Reshaping a minibinder against a HIT domain protein

The starting design is a helical minibinder of 91 residues, set against a HIT domain-containing protein from Clostridium kluyveri.

Target sequence: MFGCSFCSEINNDDYNNLIDKITYPAIGLNDRIVYETKNWVVMPTLGGFIKGYLLIVTKQHFISISTCPEELFSELEYLVKAVKRVFINVYNSPAIMFEHGAISQFKRGGCCVDHVHLHILPYNGDIIGEIIKDDTKHELVKSFYDVKNVVIKHNNPYIFYEDNFGRRYVLFNKYFPSQYIRKIVCNKLGISEHWDWRSKFFLENMVDTIKDVRNLKWGV

Starting design: SKEKEEREESLKIVEELKKIVKEAKGKLSEEERKEIVEKMEKLLEAAARLGLIIEQEEVLFKEAIERIKKGENSKDQIKGLINIFRYLFKR

Predicted structure:
């Protein structure tokens, strides 16, 4: 996909994004993918302020979970379970998971990149109270099929959030700022000035996460 | 112009870097690494001075050069960085 940094990285498309091309020499590696399935890759994020902070990314370009083909969702559920197992075994922690979901290139909400990437990170705390403000509407869902159906019904950009107990929310607000969930987590961690992945990369966490998880059996 | 002259001098440094990596047998020696680091630091400073990179890119370049100084990069990664510098000074 033209202009998509994830497509360029995953599919070796010619894309003139210097940050991606410089990152690998900066971490001394040739790639950051730690696990992959038929349709998904797992990699640590730039701006990973916690060790184990991973992205689950589609190999093909889809805008968000809400536009993703449904046949990919059973594979995703197995992968999420595998990531959670790794977090328990390696970091002794449950996970939270989220997506800033665009529904088109013109209805992005708080989404910075319009290629499916689920954030999943070790975190033993619930932030639902900080996510929900007076004007926030939400629905509890059980599956990614439900996420897609709820978003189609509302026809708005959304936040998908799974808490540390596995409860899943689809949230809507007139306005979600860019990187909203990251800001909340950084505030809870006492590093509220480091939420912007473009200004603080946490490259040491990326390297450590790769070392921690790349050579594990992920139980698939 | 002074900008054109600085770009041309920088491209000469790029060609010197290419030669060092091409002529190296196997692993880079400590002397080869030091020369590469010195030349890349000059290129990075010039790229910043000429406005060819943004702050975020400069941070990543500094991290990459530091790893080369420690012997932590492969020759392919060093070649990749050299190609990025060439691109910057040619565009």
């Amino acid at each position: 996909m033209f202009g998509c940094s994830f497509c360029s990285e995953i599919n070796n498309d010619d894309y003139n994004n210097l940050i991606d091309k410089i990152t690998y020499p900066a971490i001394g590696l040739n790639d950051r993918i730690v696990y992959e399935t038929k349709n998904w890759v797992v990699m640590p994020t730039l701006g990973g302020f916690i060790k184990g902070y991973l992205l689950i990314v589609t190999k093909q370009h889809f805008i968000s979970i809400s536009t993703c083909p449904e046949e990919l969702f059973s594979e995703l559920e197995y992968l999420v379970k595998a990531v959670k197992r790794v977090f328990i075994n390696v970091y002794n922690s449950p996970a939270i998971m989220f997506e800033h979901g665009a529904i088109s290139q013109f209805k992005r909400g708080g989404c910075c990149v319009d290629h499916v990437h689920l954030h999943i990170l070790p975190y033993n705390g619930d932030i639902i109270g900080e996510i929900i403000k007076d004007d926030t509407k939400h629905e509890l869902v059980k599956s990614f099929y439900d996420v897609k159906n709820v978003v189609i019904k509302h026809n708005n950009p959304y936040i998908f959030y799974e808490d540390n107990f596995g409860r899943r929310y689809v949230l809507f607000n007139k306005y979600f700022p860019s990187q909203y969930i990251r800001k909340i987590v950084c505030n809870k961690l006492g590093i509220s000035e480091h939420w912007d992945w473009r200004s603080k990369f946490f490259l040491e966490n990326m390297v450590d996460t790769i070392k921690d998880v790349r050579n594990l059996k992920w139980g698939v | 112009s002074k900008e054109k002259e600085e770009r041309e001098e920088s491209l000469k440094i790029v060609e010197e870097l290419k030669k060092i990596v091409k002529e190296a047998k196997g692993k880079l020696s400590e002397e080869e690494r030091k020369e590469i680091v010195e030349k890349m630091e000059k290129l990075l400073e010039a790229a910043a001075r000429l406005g060819l990179i943004i702050e975020q890119e400069e941070v990543l370049f500094k991290e990459a050069i530091e790893r080369i100084k420690k012997g932590e990069n492969s020759k392919d990664q060093i070649k990749g960085l050299i190609n990025i510098f060439r691109y910057l000074f040619k565009r």

The binder's third helix spans two parts of the target: a largely nonpolar helical stretch from Leu18 to Ile27, and a segment from Arg198 to Leu203. The binder's fourth helix and the loop before it follow the first stretch toward the target's Asn30. All structures and binding outcomes here are computed, not measured.

Each candidate carries swaps in the binder and is compared with the incumbent, the best design so far.

Candidate 1. Q77T and L88F change the fourth helix, where Gln77 touches the target's Gly28 and hydrogen-bonds to its Leu29 backbone and Asn30, while Leu88 grazes its Leu18. Is the expected result a stronger binder or a weaker one? Prediction: a much weaker one. No reliable pose emerges. Threonine may be too short for those bonds, or phenylalanine too bulky.

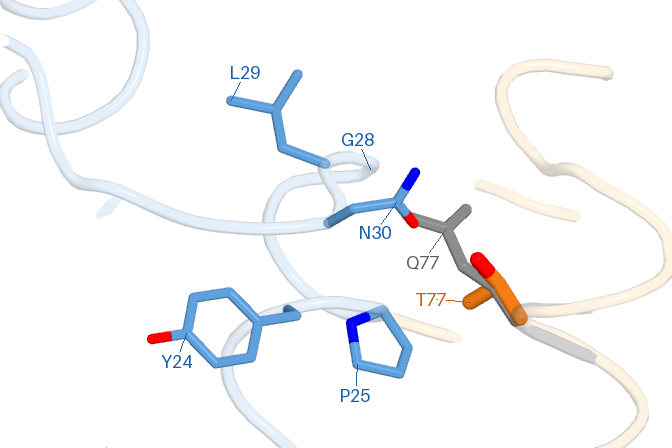
Q77T is laid onto the incumbent's pose near target Gly28, Leu29 and Asn30, with the old side chain gray, the new one orange and target residues blue. Only one of the repeated predictions is pictured each time, with dashes for its possible hydrogen bonds; only those that persist from model to model count as bonds in the text.

Candidate 2. L60D replaces a leucine nestled among the target's Ile19, Ile22, Phe201 and Leu203, and Y87N a tyrosine against its Leu18. Is this a gain, a loss or neutral for predicted binding? Prediction: a large loss. The binder has no dependable placement. Burying a charge among nonpolar side chains is a likely cost, though Y87N may contribute.

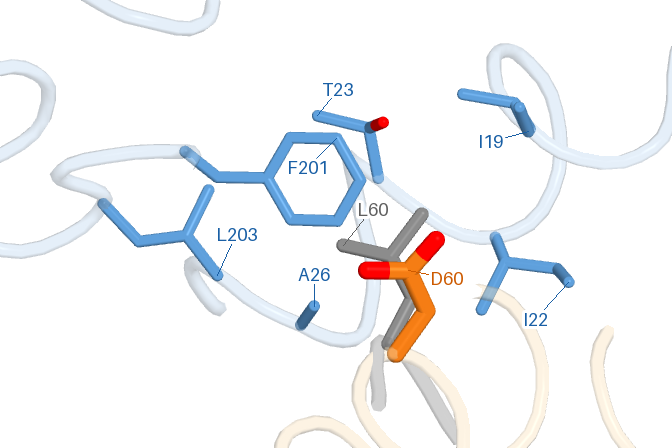
L60D is laid onto the incumbent's pose among target Ile19, Ile22, Phe201 and Leu203.

Candidate 3. E57K reverses the charge of a third-helix residue lying against the target's Leu18 and Ile22. Does it improve modelled binding? Prediction: no, it makes it far worse. The pose becomes uncertain. Charge may matter here, but the glutamate's nonpolar contacts do not explain why.

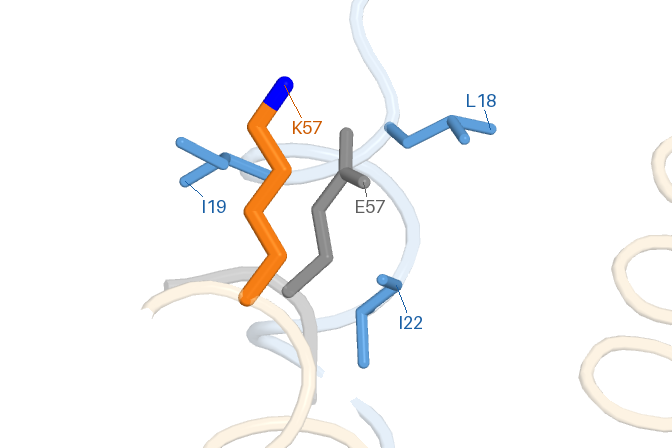
E57K is laid onto the incumbent's pose beside target Leu18, Ile19 and Ile22.

Candidate 4. N73L alters the binder loop, where Asn73 hydrogen-bonds to the backbone of the target's Pro25. How should it rank against the incumbent? Prediction: far below. No convincing complex forms. Leucine is similar in size but has no amide, so the lost hydrogen bond is the probable cause.

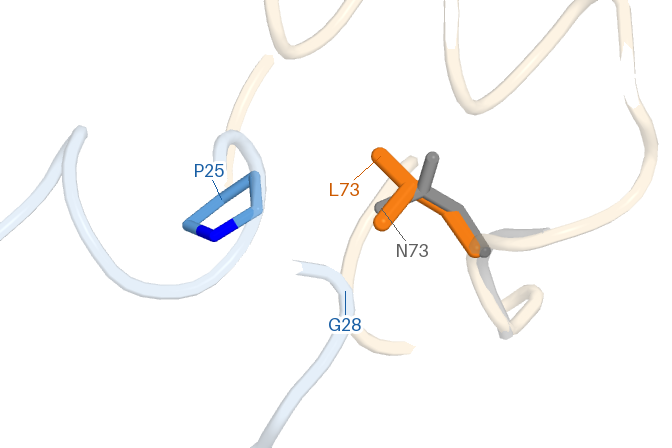
N73L is laid onto the incumbent's pose near target Pro25 and Gly28.

Candidate 5. L60S revisits the leucine in the target's nonpolar patch. R67E replaces an arginine that touches the target's Ala26 and Ile27 and bonds to the Ala26 backbone. What would you expect them to do to binding? Prediction: probably weaken it greatly. The binder's position is unresolved. Serine would leave the patch unfilled, and glutamate cannot donate arginine's hydrogen bond; either could suffice.

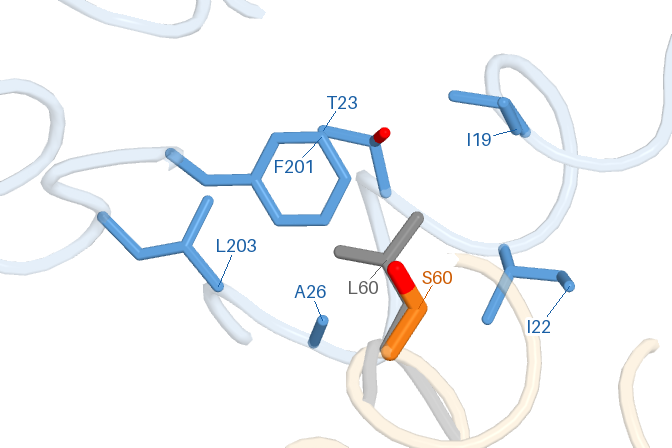
L60S is laid onto the incumbent's pose among target Ile19, Ile22, Phe201 and Leu203.

Candidate 6. E63L, A64F and Q77K come together. Glu63 rests on the target's Ala26 and Leu203, Ala64 on its Pro25 and Ala26, and Gln77 bonds to its Leu29 and Asn30. Is this a stronger or weaker binder in the model? Prediction: much weaker. No trustworthy pose results. Phenylalanine may crowd the space alanine fits, but the swaps cannot be separated.

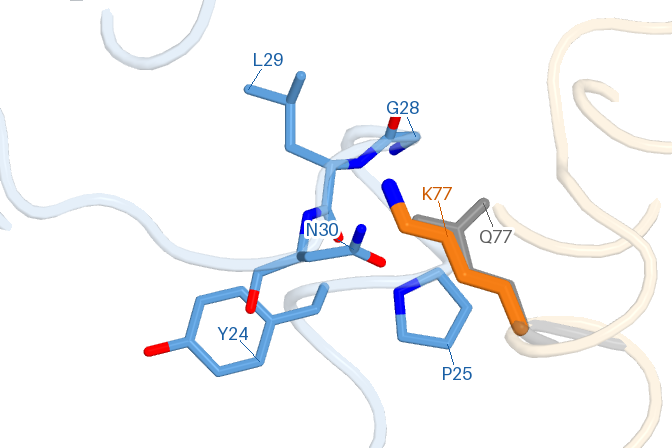
Q77K is laid onto the incumbent's pose near target Gly28, Leu29 and Asn30.

Candidate 7. I84V trims a fourth-helix side chain resting on the target's Lys21. Would you label the computed effect gain, loss or neutral? Prediction: gain, and this becomes the incumbent. Valine still meets Lys21, but the pose shifts. The binder's Glu63 now bonds to the target's Phe201 backbone, Glu57 trades Ile22 for Ile19, and Val59 reaches Ser199, while Gln56 leaves Phe201 and Ala64 leaves Pro25. The smaller side chain may let the helices settle more favorably.

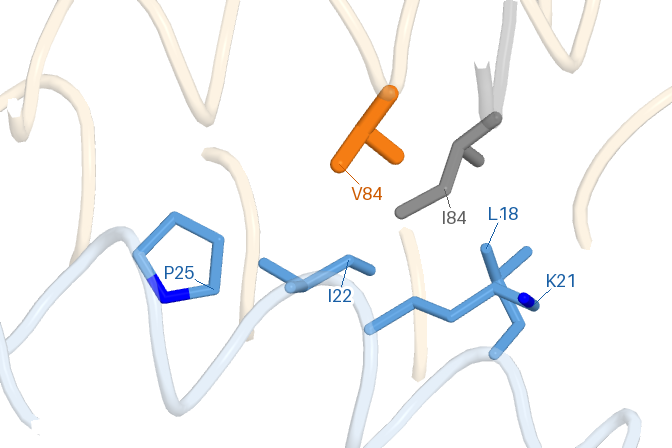
I84V is shown with target Leu18, Lys21, Ile22 and Pro25.

Candidate 8. Q56A shortens a third-helix residue against the target's Arg198, and F61W enlarges the ring against its Ile22. Do they make a better predicted binder? Prediction: yes, and both carry forward. Each new residue keeps the same partner, so the contacts leave the gain unexplained. Alanine's preference for helices may help.

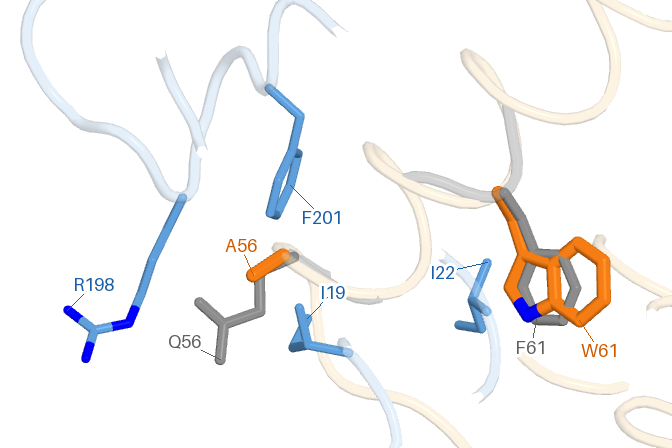
Q56A and F61W are shown with target Ile19, Ile22, Arg198 and Phe201.

Candidate 9. E8K changes a first-helix residue with no lasting target contact, W61F restores the smaller ring against the target's Ile22, and N73L replaces the asparagine now bonded to its Ala26 backbone. Where should this rank against the incumbent? Prediction: far below. The pose is unreliable. N73L is the leading suspect, having done similar damage alone.

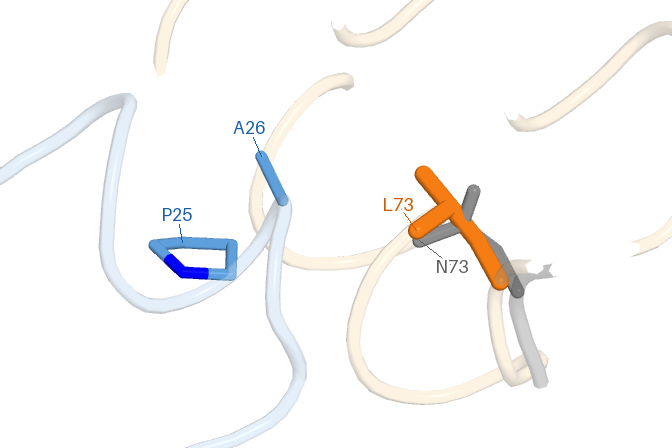
N73L is laid onto the incumbent's pose beside target Pro25 and Ala26.

Candidate 10. V59N replaces a valine against the target's Ser199 and Phe201, W61F shrinks the ring on its Ile22, and E72Y replaces a loop glutamate that brushes its Glu204. What effect on binding would you expect? Prediction: probably a strengthening, and all three swaps enter the incumbent. Asn59 bonds to the target's Arg198 backbone and still touches Ser199, and Phe61 keeps Ile22. The binder's Tyr72 and Arg67 both settle against Glu204. The new bond and the removal of an acid near another acid are both plausible benefits.

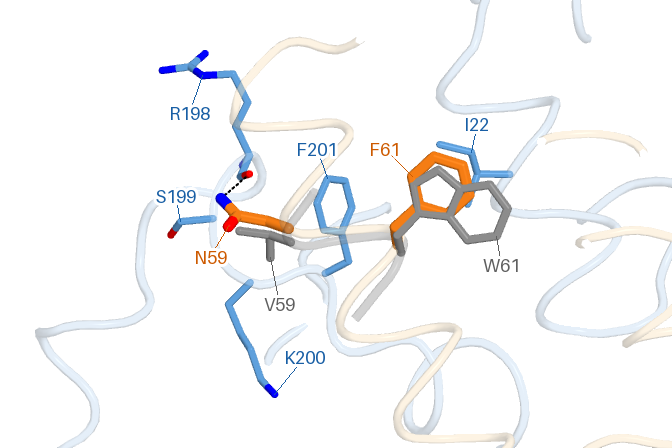
V59N and W61F are shown with target Ile22, Arg198, Ser199 and Phe201.

Candidate 11. Q77N and L81I alter the fourth helix, where Gln77 now only lies against the target's Gly28, and Leu81 covers its Pro25 and Ala26. Is the modelled binder stronger or weaker? Prediction: stronger, so both swaps stay. Asn77 only skims Pro25 and Gly28, and Ile81 keeps Pro25. The binder's Asn73 adds a bond to the Pro25 backbone, and Val84 regains Lys21. The pair may allow the loop a closer fit.

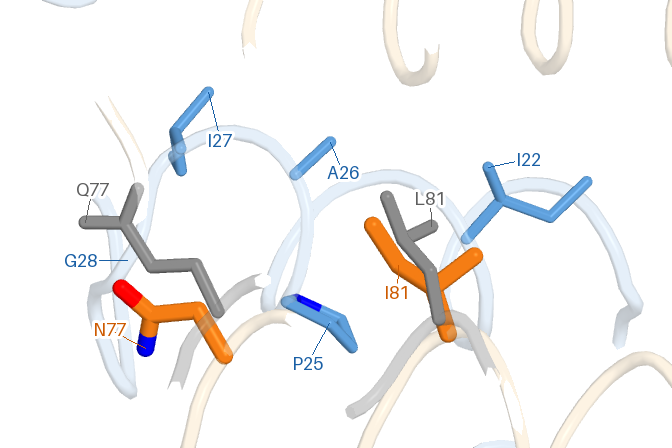
Q77N and L81I are shown with target Pro25, Ala26 and Gly28.

Candidate 12. L60M changes the leucine in the target's nonpolar patch, and A64G an alanine lightly touching its Ile22, Ala26 and Leu203. Is the predicted effect gain, loss or neutral? Prediction: a large loss. Met60 exchanges the target's Ile19 for Thr23, Gly64 makes only faint contact, and Asn77 rests on Gly28. Methionine may fit less snugly, or glycine may loosen the helix.

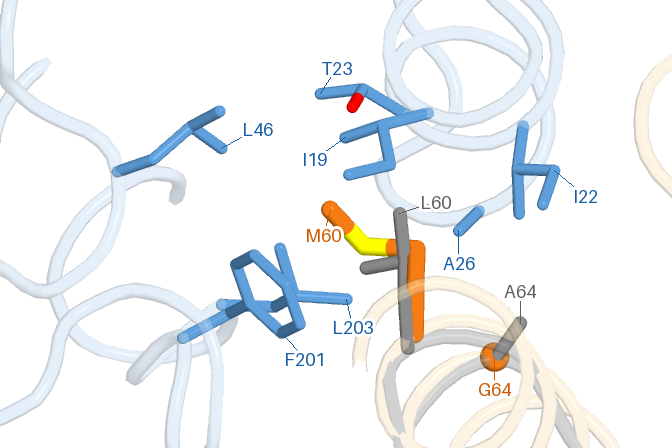
L60M and A64G are shown with target Ile19, Ile22, Thr23, Ala26, Phe201 and Leu203.

Candidate 13. E63Y replaces the glutamate now bonded to the backbone of the target's Phe201, Phe202 and Leu203. R91M changes the terminal arginine, which grazes its Leu18. Does computed binding improve? Prediction: no, it is far worse. Tyr63 keeps only Leu203, and Met91 has no steady partner. The binder's Asn59 loses Arg198 and Ser199, and Arg67 loses Leu203, although Glu57 regains Ile22. Tyrosine probably cannot replace a carboxylate that gathers neighboring backbone NH groups.

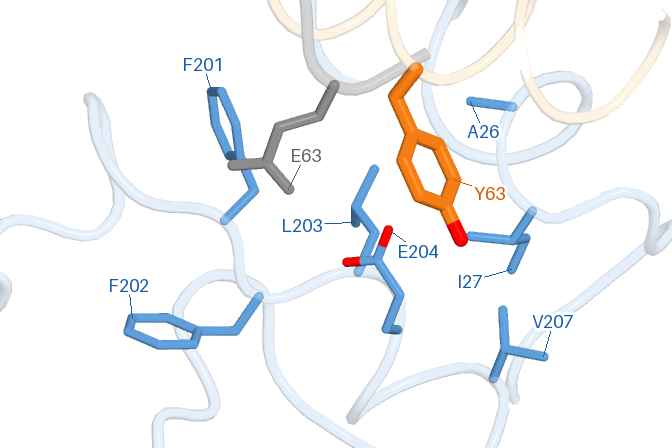
E63Y is shown with target Phe201, Phe202, Leu203 and Glu204.

Candidate 14. F61R replaces the third-helix ring resting on the target's Ile22. How should it rank against the incumbent? Prediction: far below. No credible pose remains. Phenylalanine and tryptophan both offer Ile22 a nonpolar face, which charged arginine probably cannot match.

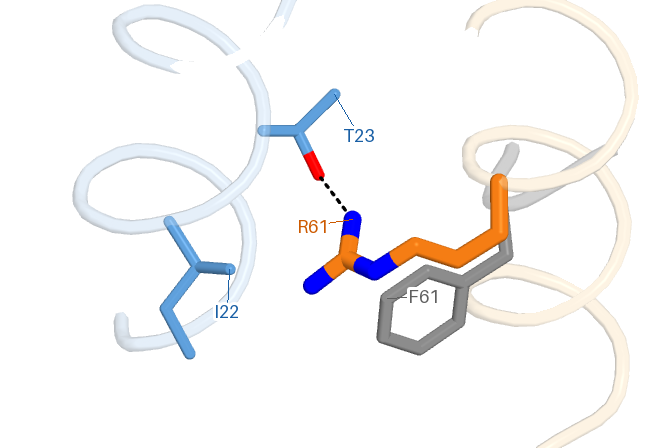
F61R is laid onto the incumbent's pose beside target Ile22 and Thr23.

Candidate 15. N59D replaces the asparagine bonded to the target's Arg198 backbone, F61Y adds a hydroxyl to the ring on its Ile22, and N77L changes a residue skimming its Pro25 and Gly28. What would you expect of binding? Prediction: probably a severe weakening. The binder adopts a different pose, with Asp59 out of steady contact, Tyr61 still on Ile22 and Leu77 on Ile19. Losing the amide at 59 may release that end, or leucine may favor another seat.

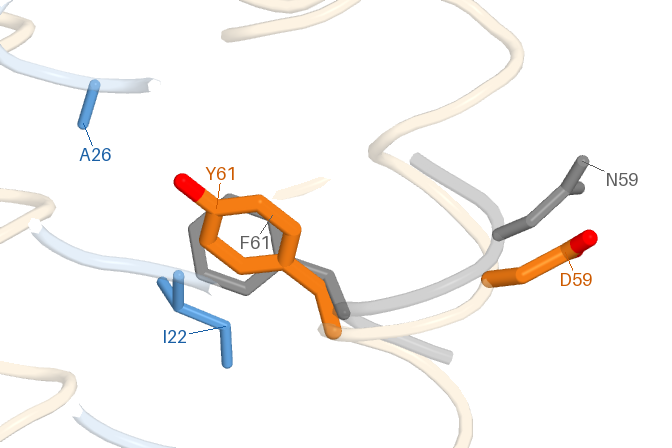
N59D and F61Y are shown near target Ile22 and Ala26, with the old binder laid onto the new pose.

Candidate 16. Y72F removes the hydroxyl from the loop ring against the target's Glu204, and V84L enlarges the side chain on its Lys21. Is the predicted binder stronger or weaker? Prediction: weaker. Phe72 keeps Glu204, Leu84 reaches Ile22 as well as Lys21, and the binder's Ala64 rests on Ala26. Extra contact brings no benefit here. A preference for a small residue at 84 would agree with I84V, but the missing hydroxyl could also matter.

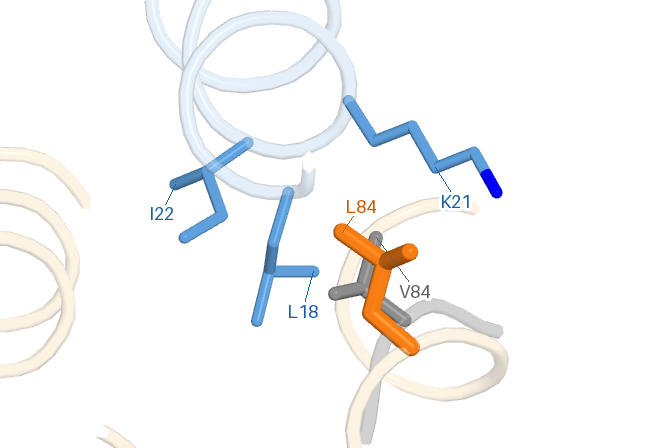
V84L is shown with target Leu18, Lys21 and Ile22.

The best design overall is candidate 11, carrying Q56A, V59N, E72Y, Q77N, L81I and I84V. It is predicted to bind far better than the start, with a confidently modelled interface.

Final design: SKEKEEREESLKIVEELKKIVKEAKGKLSEEERKEIVEKMEKLLEAAARLGLIIEAEENLFKEAIERIKKGYNSKDNIKGIINVFRYLFKR

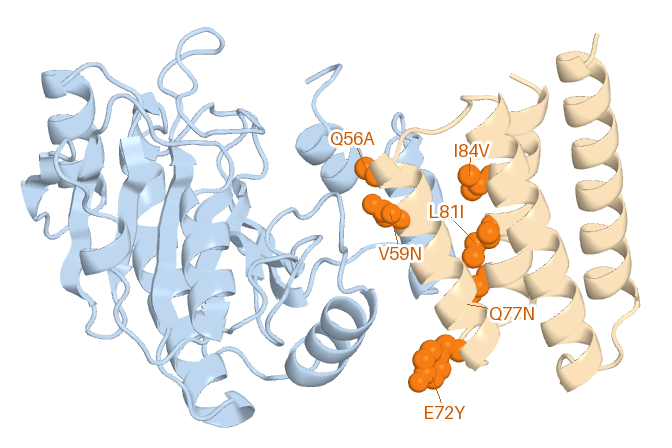
The final complex shows the target in pale blue, the binder in pale orange and the side chains that differ from the start as orange spheres.

The predictions favor a nonpolar center: binder Leu60 among the target's Ile19, Ile22, Phe201 and Leu203, with phenylalanine or tryptophan at 61 against Ile22. Around it, they favor polar side chains that hold the target's backbone: Asn59 at Arg198, Glu63 at Phe201 through Leu203, Asn73 at Pro25 and Ala26, and Arg67 at Ala26. Arg67 also forms a salt bridge with the target's Glu204, beside the binder's Tyr72. On the fourth helix, compact Val84 suits the target's Lys21, and Ile81 covers its Pro25.

The clearest things to avoid are lysine at binder position 57, arginine at 61 and leucine at 73, each costly alone. Replacing Leu60, Glu63, Ala64 or Arg67 also fares badly in the predictions, though that evidence comes only from combined swaps.